Nanobody substitutions at the surface of a bacterial phosphatase domain

A tyrosine on a loop near the start of the chain marks this site on the phosphotyrosine protein phosphatase I domain-containing protein of a Syntrophobacteraceae bacterium. The binder is a nanobody (VHH), numbered sequentially along its chain rather than by an antibody scheme. All structures and effects on binding here are computed, and none has been checked by experiment.

Target sequence: MDEVQRKILFVCYGNACRSIMAEALARHYLGSSIQAASAGIAPLGHIPENTLLVLEELEVPSMGLHSKSIDAVPLDRFDCIINLSDMPLQAFIPRRFHDKVVDCHIQDPFGGSLDTYRKTRDLIEQVITNKLSGW

Starting nanobody: EVQLQASGGGLVQPGGSLRLSCAASGITVGDYHMSWYRQAPGKQREVVATILIFGKIGYQDSVEGRFTISRDMAKNTVYLQMNSLKPEDTAVYFCNALRTGPDYRNYWGQGTQVTVSS

Predicted structure:
Amino acid sequence: MDEVQRKILFVCYGNACRSIMAEALARHYLGSSIQAASAGIAPLGHIPENTLLVLEELEVPSMGLHSKSIDAVPLDRFDCIINLSDMPLQAFIPRRFHDKVVDCHIQDPFGGSLDTYRKTRDLIEQVITNKLSGW
Amino acid sequence: EVQLQASGGGLVQPGGSLRLSCAASGITVGDYHMSWYRQAPGKQREVVATILIFGKIGYQDSVEGRFTISRDMAKNTVYLQMNSLKPEDTAVYFCNALRTGPDYRNYWGQGTQVTVSS
Repeated sequence: MDEVQRKILFVCYGNACRSIMAEALARHYLGSSIQAASAGIAPLGHIPENTLLVLEELEVPSMGLHSKSIDAVPLDRFDCIINLSDMPLQAFIPRRFHDKVVDCHIQDPFGGSLDTYRKTRDLIEQVITNKLSGW
Repeated sequence: EVQLQASGGGLVQPGGSLRLSCAASGITVGDYHMSWYRQAPGKQREVVATILIFGKIGYQDSVEGRFTISRDMAKNTVYLQMNSLKPEDTAVYFCNALRTGPDYRNYWGQGTQVTVSS
């Protein structure tokens, strides 16, 4: 199998929960196959403790992760944009990138309990390991 | 009960203008991400404009510069000002209110028909 690293951008609303988890999990499980990054439509600007805690429970590294706007991301450099939010991402990115978008809605855990964050993490882990592993 | 009442559609010539209104009851528009979608015959429904809870606005490229989304908190109403209308803007336009997170809510209004034809 060729060692072609595909570049994948995970997008959610705040780039604080879902897309941070996805970036971390994708690096951890698929880092030899893909390059992962993340962004938010309306970035929170920091990563909630619960996001980091649920990654730590699985011993998934979170070094270097930070909350950032999709407006600051060079979208042309990515092969795929995975929309983890239920927001209409097409309203927030140029039309020339719409063909790169794959919608994969996962419920936003923000404002929920730690257990809500765990469930979100587990759903994202399943997406990463089951749907993206053969990319 | 939550209702999103969309109105303001009609028949207009190319280059004309229309203003759509989405009057909300049962929710406060400022607590929701508010969007306009449209669906032309035989096409999939597509987002036209979105105004987020905190005020960030996004437009589909094909309408940017011609359409303006706004909200009036006092009237609990969201608007879509449509200028320089083109035949390809012909569609049924729908209002949407979305709240994300553990208290997920997703409400749709009934559509209003916009027809741009000479």

The first mutant carries H33D in CDR1, and it is expected to enhance affinity over the starting design. The histidine rests against target Y13 and M87. Aspartate keeps both contacts and adds a hydrogen bond to Y13, plausibly because a carboxylate is a good acceptor for a tyrosine hydroxyl. Elsewhere, binder Y37 meets target P88, and binder T100 gains a hydrogen bond to target D108. This becomes the running best, on which the next mutant is built.

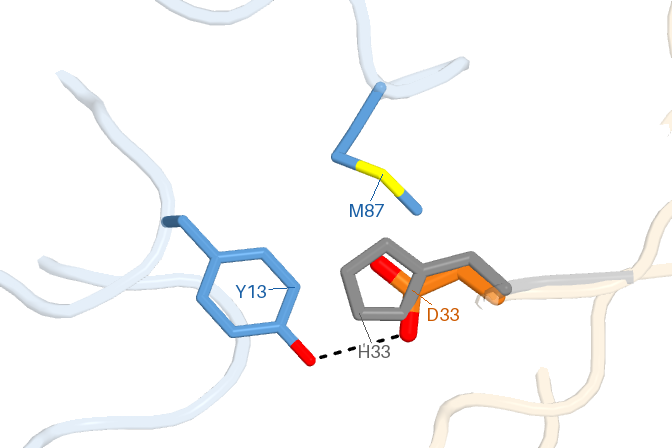
H33D beside target Y13 and M87, with the old side chain in gray, the new one in orange and target residues in blue. Each close-up shows one of several predicted models, with close polar atoms joined by dashes; the description keeps to bonds found in a majority of the models.

F54W, in CDR2, scores below the running best and is dropped. The phenylalanine has no steady contact with the target, and the tryptophan mutant cannot be placed reliably, so the contacts do not explain the loss.

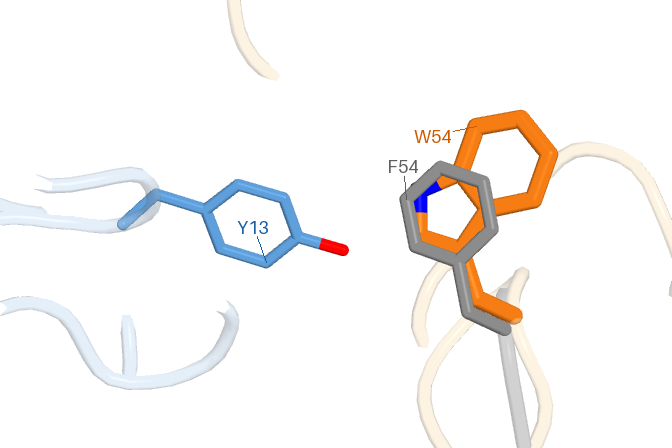
F54W, shown with target Y13.

Together, T50L/P102G/Y104R bring a predicted gain and are carried forward. In CDR2, leucine keeps the threonine's contact with target F92 and also reaches P88, a nonpolar pair suited to an aliphatic side chain. In CDR3, glycine exchanges the proline's packing against target P109 for a main-chain hydrogen bond with F110, while arginine forms a salt bridge to target D86 where tyrosine made a hydrogen bond. Binder D61 gains a salt bridge to target R95 and binder T100 meets target Y13, although binder D33, Y37 and V47 lose touch with target M87, P88 and Q90, respectively. No single substitution can take the credit.

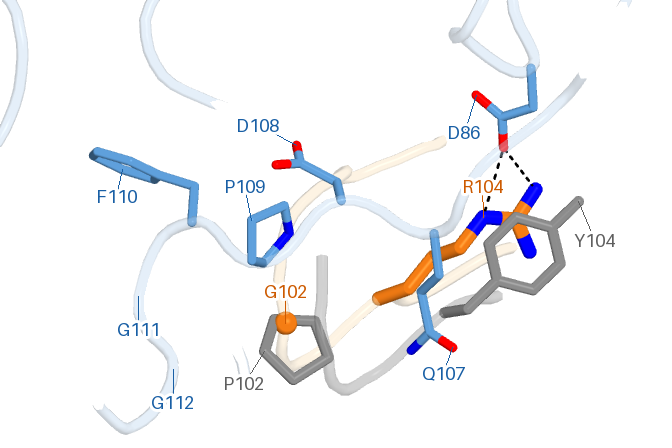
P102G and Y104R with target D86 and the loop from Q107 to G112.

With D33T/L50F/G102R, the modelled interface deteriorates sharply. The original residues bond to target Y13, cover P88 and F92, and pair with the backbone of F110. The mutant has no dependable binding geometry, so any of these could be the casualty, and it is set aside.

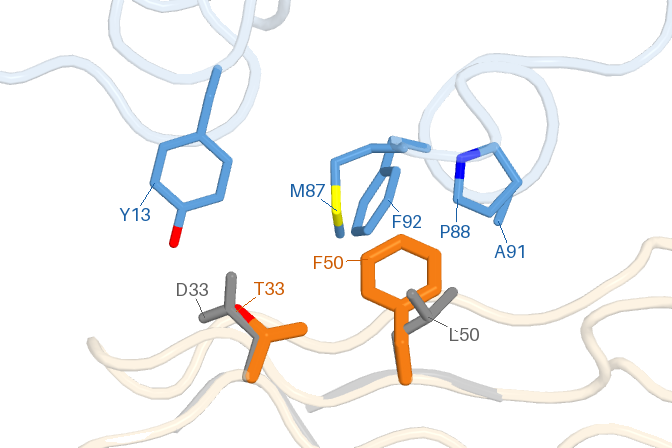
L50F and D33T laid onto the earlier design's pose, near target Y13, P88 and F92.

The calculation strongly disfavors G58H in CDR2. The glycine only grazes target A91 and F92, and the mutant finds no convincing placement. There may be too little room for a side chain so close to this helix, and glycine stays.

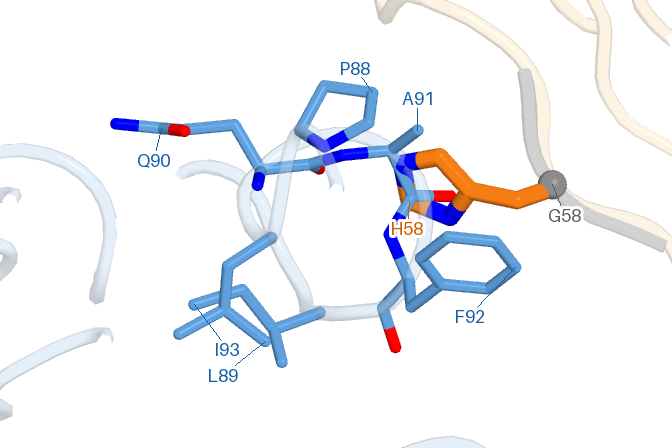
G58H superimposed on the earlier design's pose, alongside target P88 through I93.

D33F/L50T/R104Y gives a large predicted loss and is discarded. It returns binder positions 50 and 104 to their starting residues and replaces the hydrogen-bonding partner of target Y13 with a bulky nonpolar ring. The complex is too uncertain to read, and the effect of the ring cannot be separated from that of the reversions.

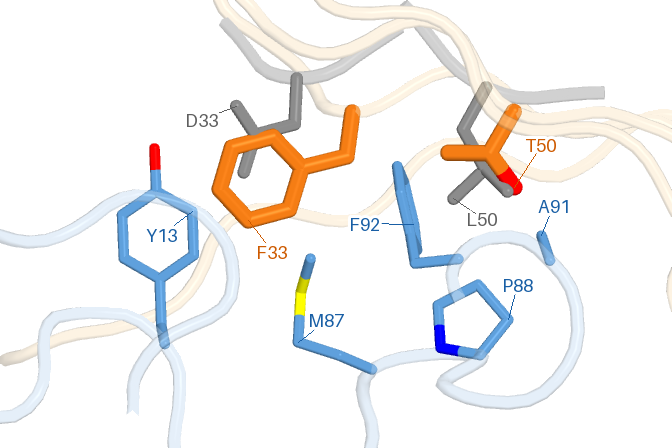
L50T and D33F with target Y13, M87, P88, A91 and F92.

The pair D33T/K56R scores far below the running best, leaving no trustworthy pose. In CDR2, binder K56 forms a salt bridge with target D71, donates a hydrogen bond to the I41 backbone and lies against I41 and F92. Arginine keeps the charge, but its broader tip may fit poorly. Losing the binder's D33 could equally be responsible, and neither substitution is kept.

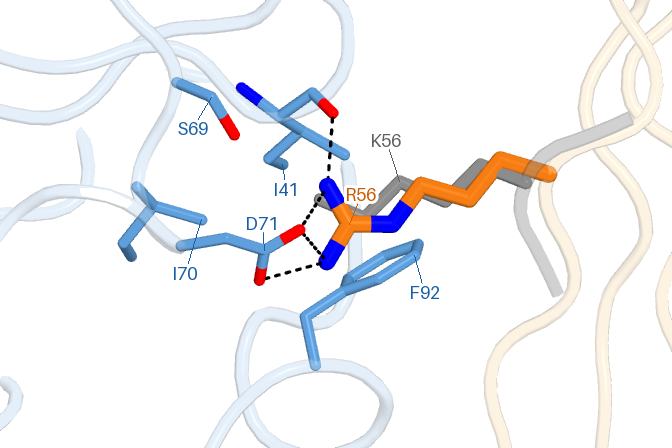
K56R among target I41, S69, I70, D71 and F92.

D33M/T100R is expected to reduce affinity greatly and is also dropped. Both original residues touch target Y13, with the aspartate hydrogen-bonded to it and the threonine to target D108. Longer side chains might disrupt this compact polar arrangement, though the mutant's placement is too doubtful to confirm that.

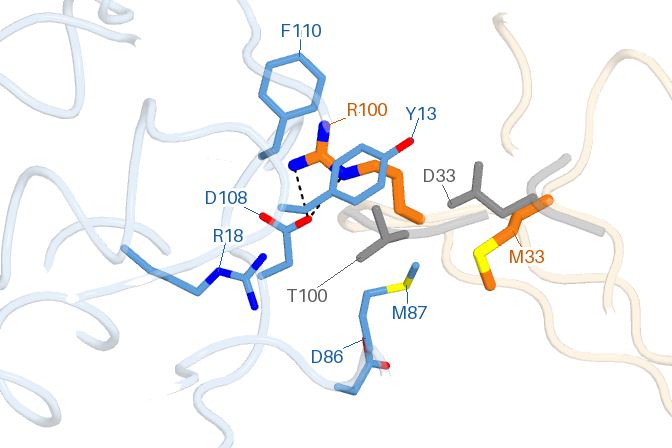
T100R and D33M with target residues including Y13, M87 and D108.

When G102H is introduced into CDR3, the modelled interface improves. Histidine retains the glycine's main-chain hydrogen bond with target F110, adds another with D108, and settles against G112 and T116. The backbone pairing evidently does not require glycine, and the ring may help seat the two loops together. This mutant is the new running best.

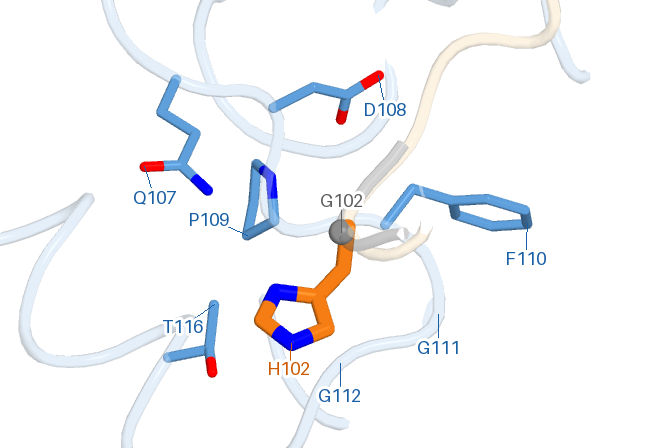
G102H beside the target loop from Q107 to G112, and T116.

R104Q leaves predicted affinity about unchanged. The salt bridge to target D86 gives way to a glancing contact, which suggests that this charge pair contributes little. The running best keeps its arginine.

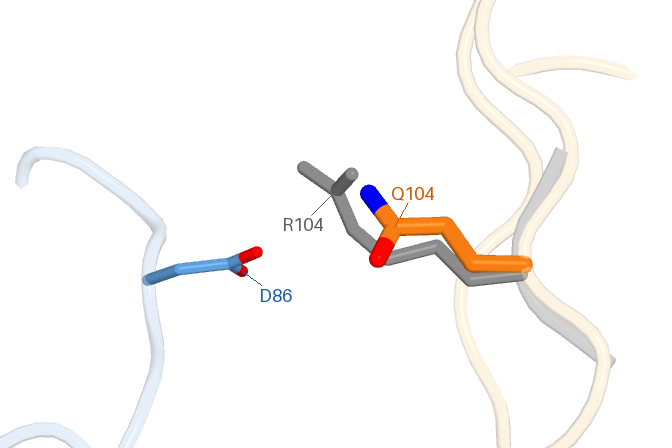
R104Q and target D86.

G101Y, also in CDR3, is heavily disfavored by the calculation. Tyrosine leans on target F110, but the glycine's backbone hydrogen bond to target D108 disappears. Binder H102 also loses its bond to D108, and binder T100 leaves target Y13. The new packing seems to come at the price of the loop's alignment, so glycine is retained.

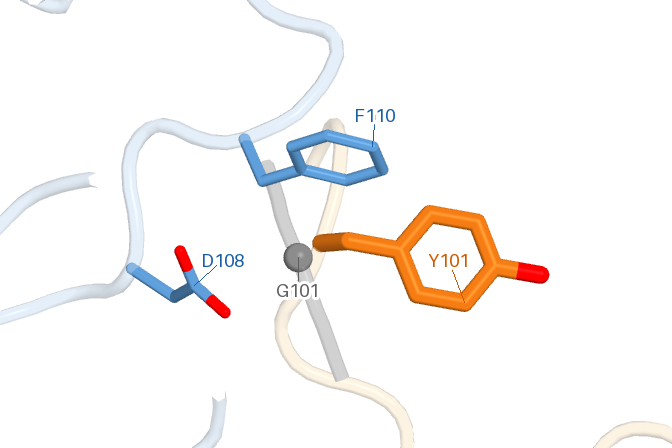
G101Y with target D108 and F110.

The I57L/L98Q mutant scores above the running best and replaces it. Binder position 57, in CDR2, only brushes target F92 before and after. At position 98, in CDR3, glutamine keeps the leucine's faint contact with target M87 and adds an equally faint one with D86. These contacts neither explain the gain nor reveal which substitution supplies it.

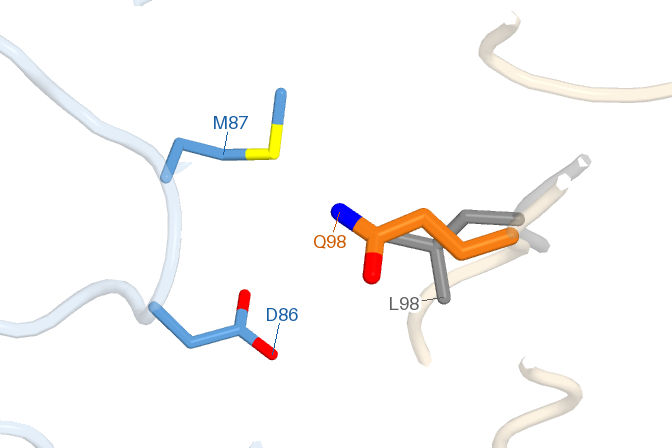
L98Q next to target D86 and M87.

A large predicted loss follows K56W, and the mutant has no reliable pose. Tryptophan could offer packing to target I41 and F92, but it cannot reproduce the lysine's salt bridge to D71. Lost charge, added bulk or both are likely causes, and lysine stays.

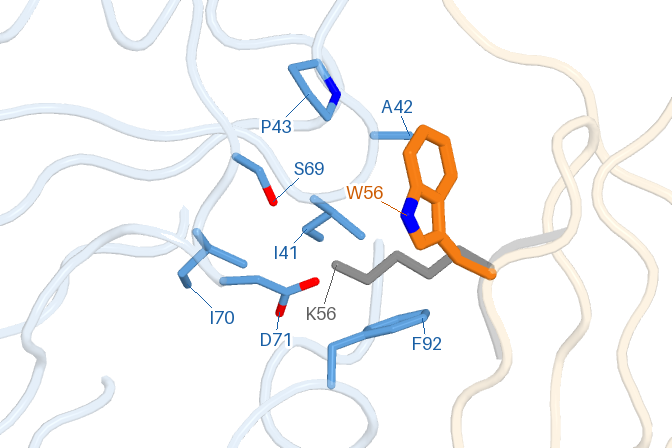
K56W laid onto the earlier design's pose, with target I41, D71 and F92.

K56F/Y59V scores far below the running best and is not adopted. Phenylalanine again removes the charge facing target D71. Binder Y59 bonds to target A91 through the main chain, which valine could do in principle, but the complex is too poorly defined to divide the blame.

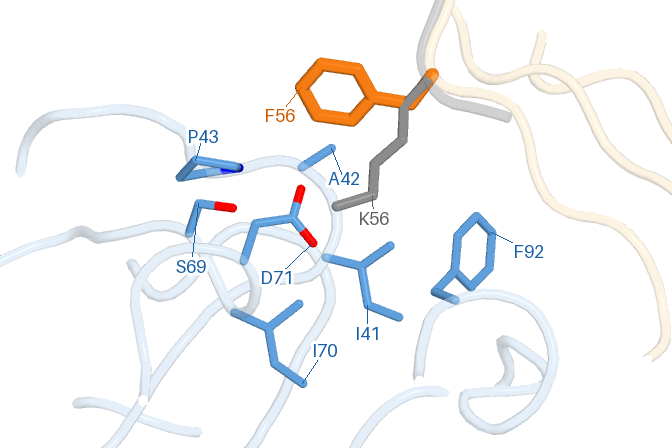
K56F overlaid on the earlier design's pose, near target I41, D71 and F92.

On its own, D33V is expected to reduce affinity. Valine rests on target Y13 and M87 but cannot form the aspartate's hydrogen bond to Y13. Binder T100 also loses its bond to target D108, and binder K56 its packing against target I41. New contacts from binder L52, Q98 and H102 to target Y13, D86 and P109, respectively, do not compensate. The hydrogen bond to Y13 appears to matter more than extra packing, and aspartate remains.

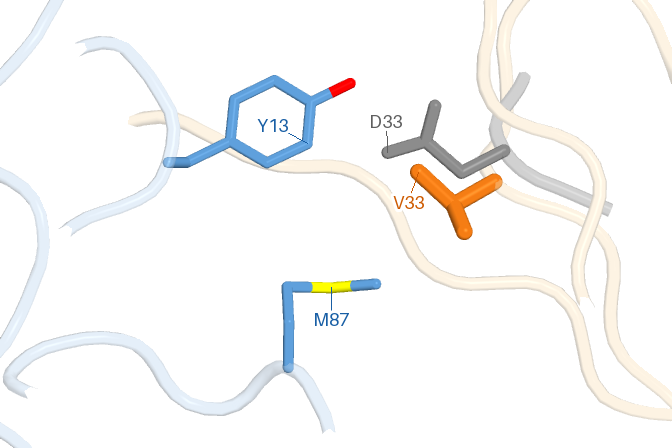
D33V beside target Y13 and M87.

With L52Y/Y59F in CDR2, the modelled interface deteriorates severely, and no credible pose emerges. The leucine sits against target F92, where tyrosine may be too large. Phenylalanine at binder position 59 removes only a hydroxyl that takes no part in the main-chain bond to target A91, but it is not tested alone. Both are dropped.

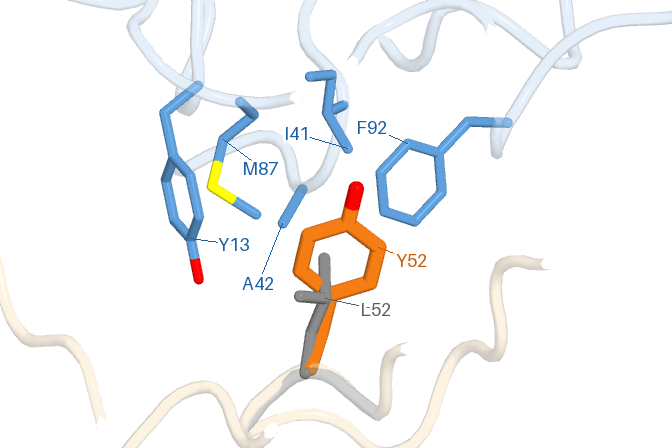
L52Y placed on the earlier design's pose, with target Y13, I41, A42, M87 and F92.

The best design overall carries H33D/T50L/I57L/L98Q/P102H/Y104R. It scores far above the starting nanobody, and its interface is predicted with confidence.

Final nanobody: EVQLQASGGGLVQPGGSLRLSCAASGITVGDYDMSWYRQAPGKQREVVALILIFGKLGYQDSVEGRFTISRDMAKNTVYLQMNSLKPEDTAVYFCNAQRTGHDRRNYWGQGTQVTVSS

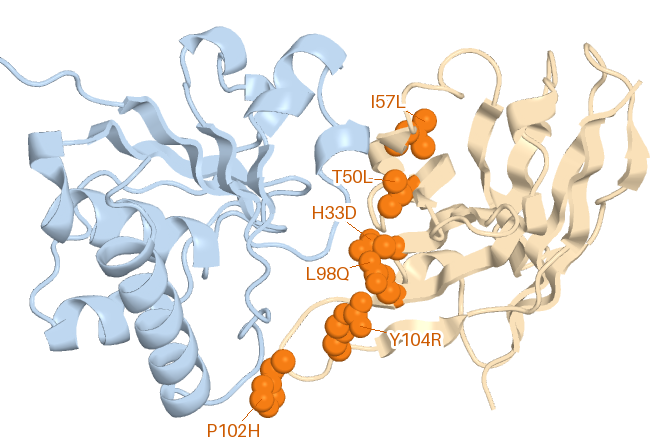
The whole final complex, with the target in pale blue, the binder in pale orange and side chains that differ from the start as orange spheres.

The predictions favor a short hydrogen-bond acceptor facing target Y13, with aspartate at binder position 33 outscoring both histidine and valine. Around target P88 and F92, the preferred design presents aliphatic side chains from binder V47, L50 and L52. Lysine is favored at binder position 56, where it links target D71, I41 and F92. Binder Y59 adds a main-chain bond to target A91, and binder D61 engages target R95 and H98. Along the target's loop from D108 to G112, the calculation prefers close hydrogen bonding, much of it through the backbone, from binder T100, G101 and H102.

Binder L57 and Q98 are favored as a pair for reasons that remain unclear, and position 104 accepts arginine or glutamine about equally. The clearest things to avoid, by these predictions, are rings in place of the binder's glycines at 58 and 101, tryptophan at 54 or 56, and trading the hydrogen bond to target Y13 for nonpolar contact.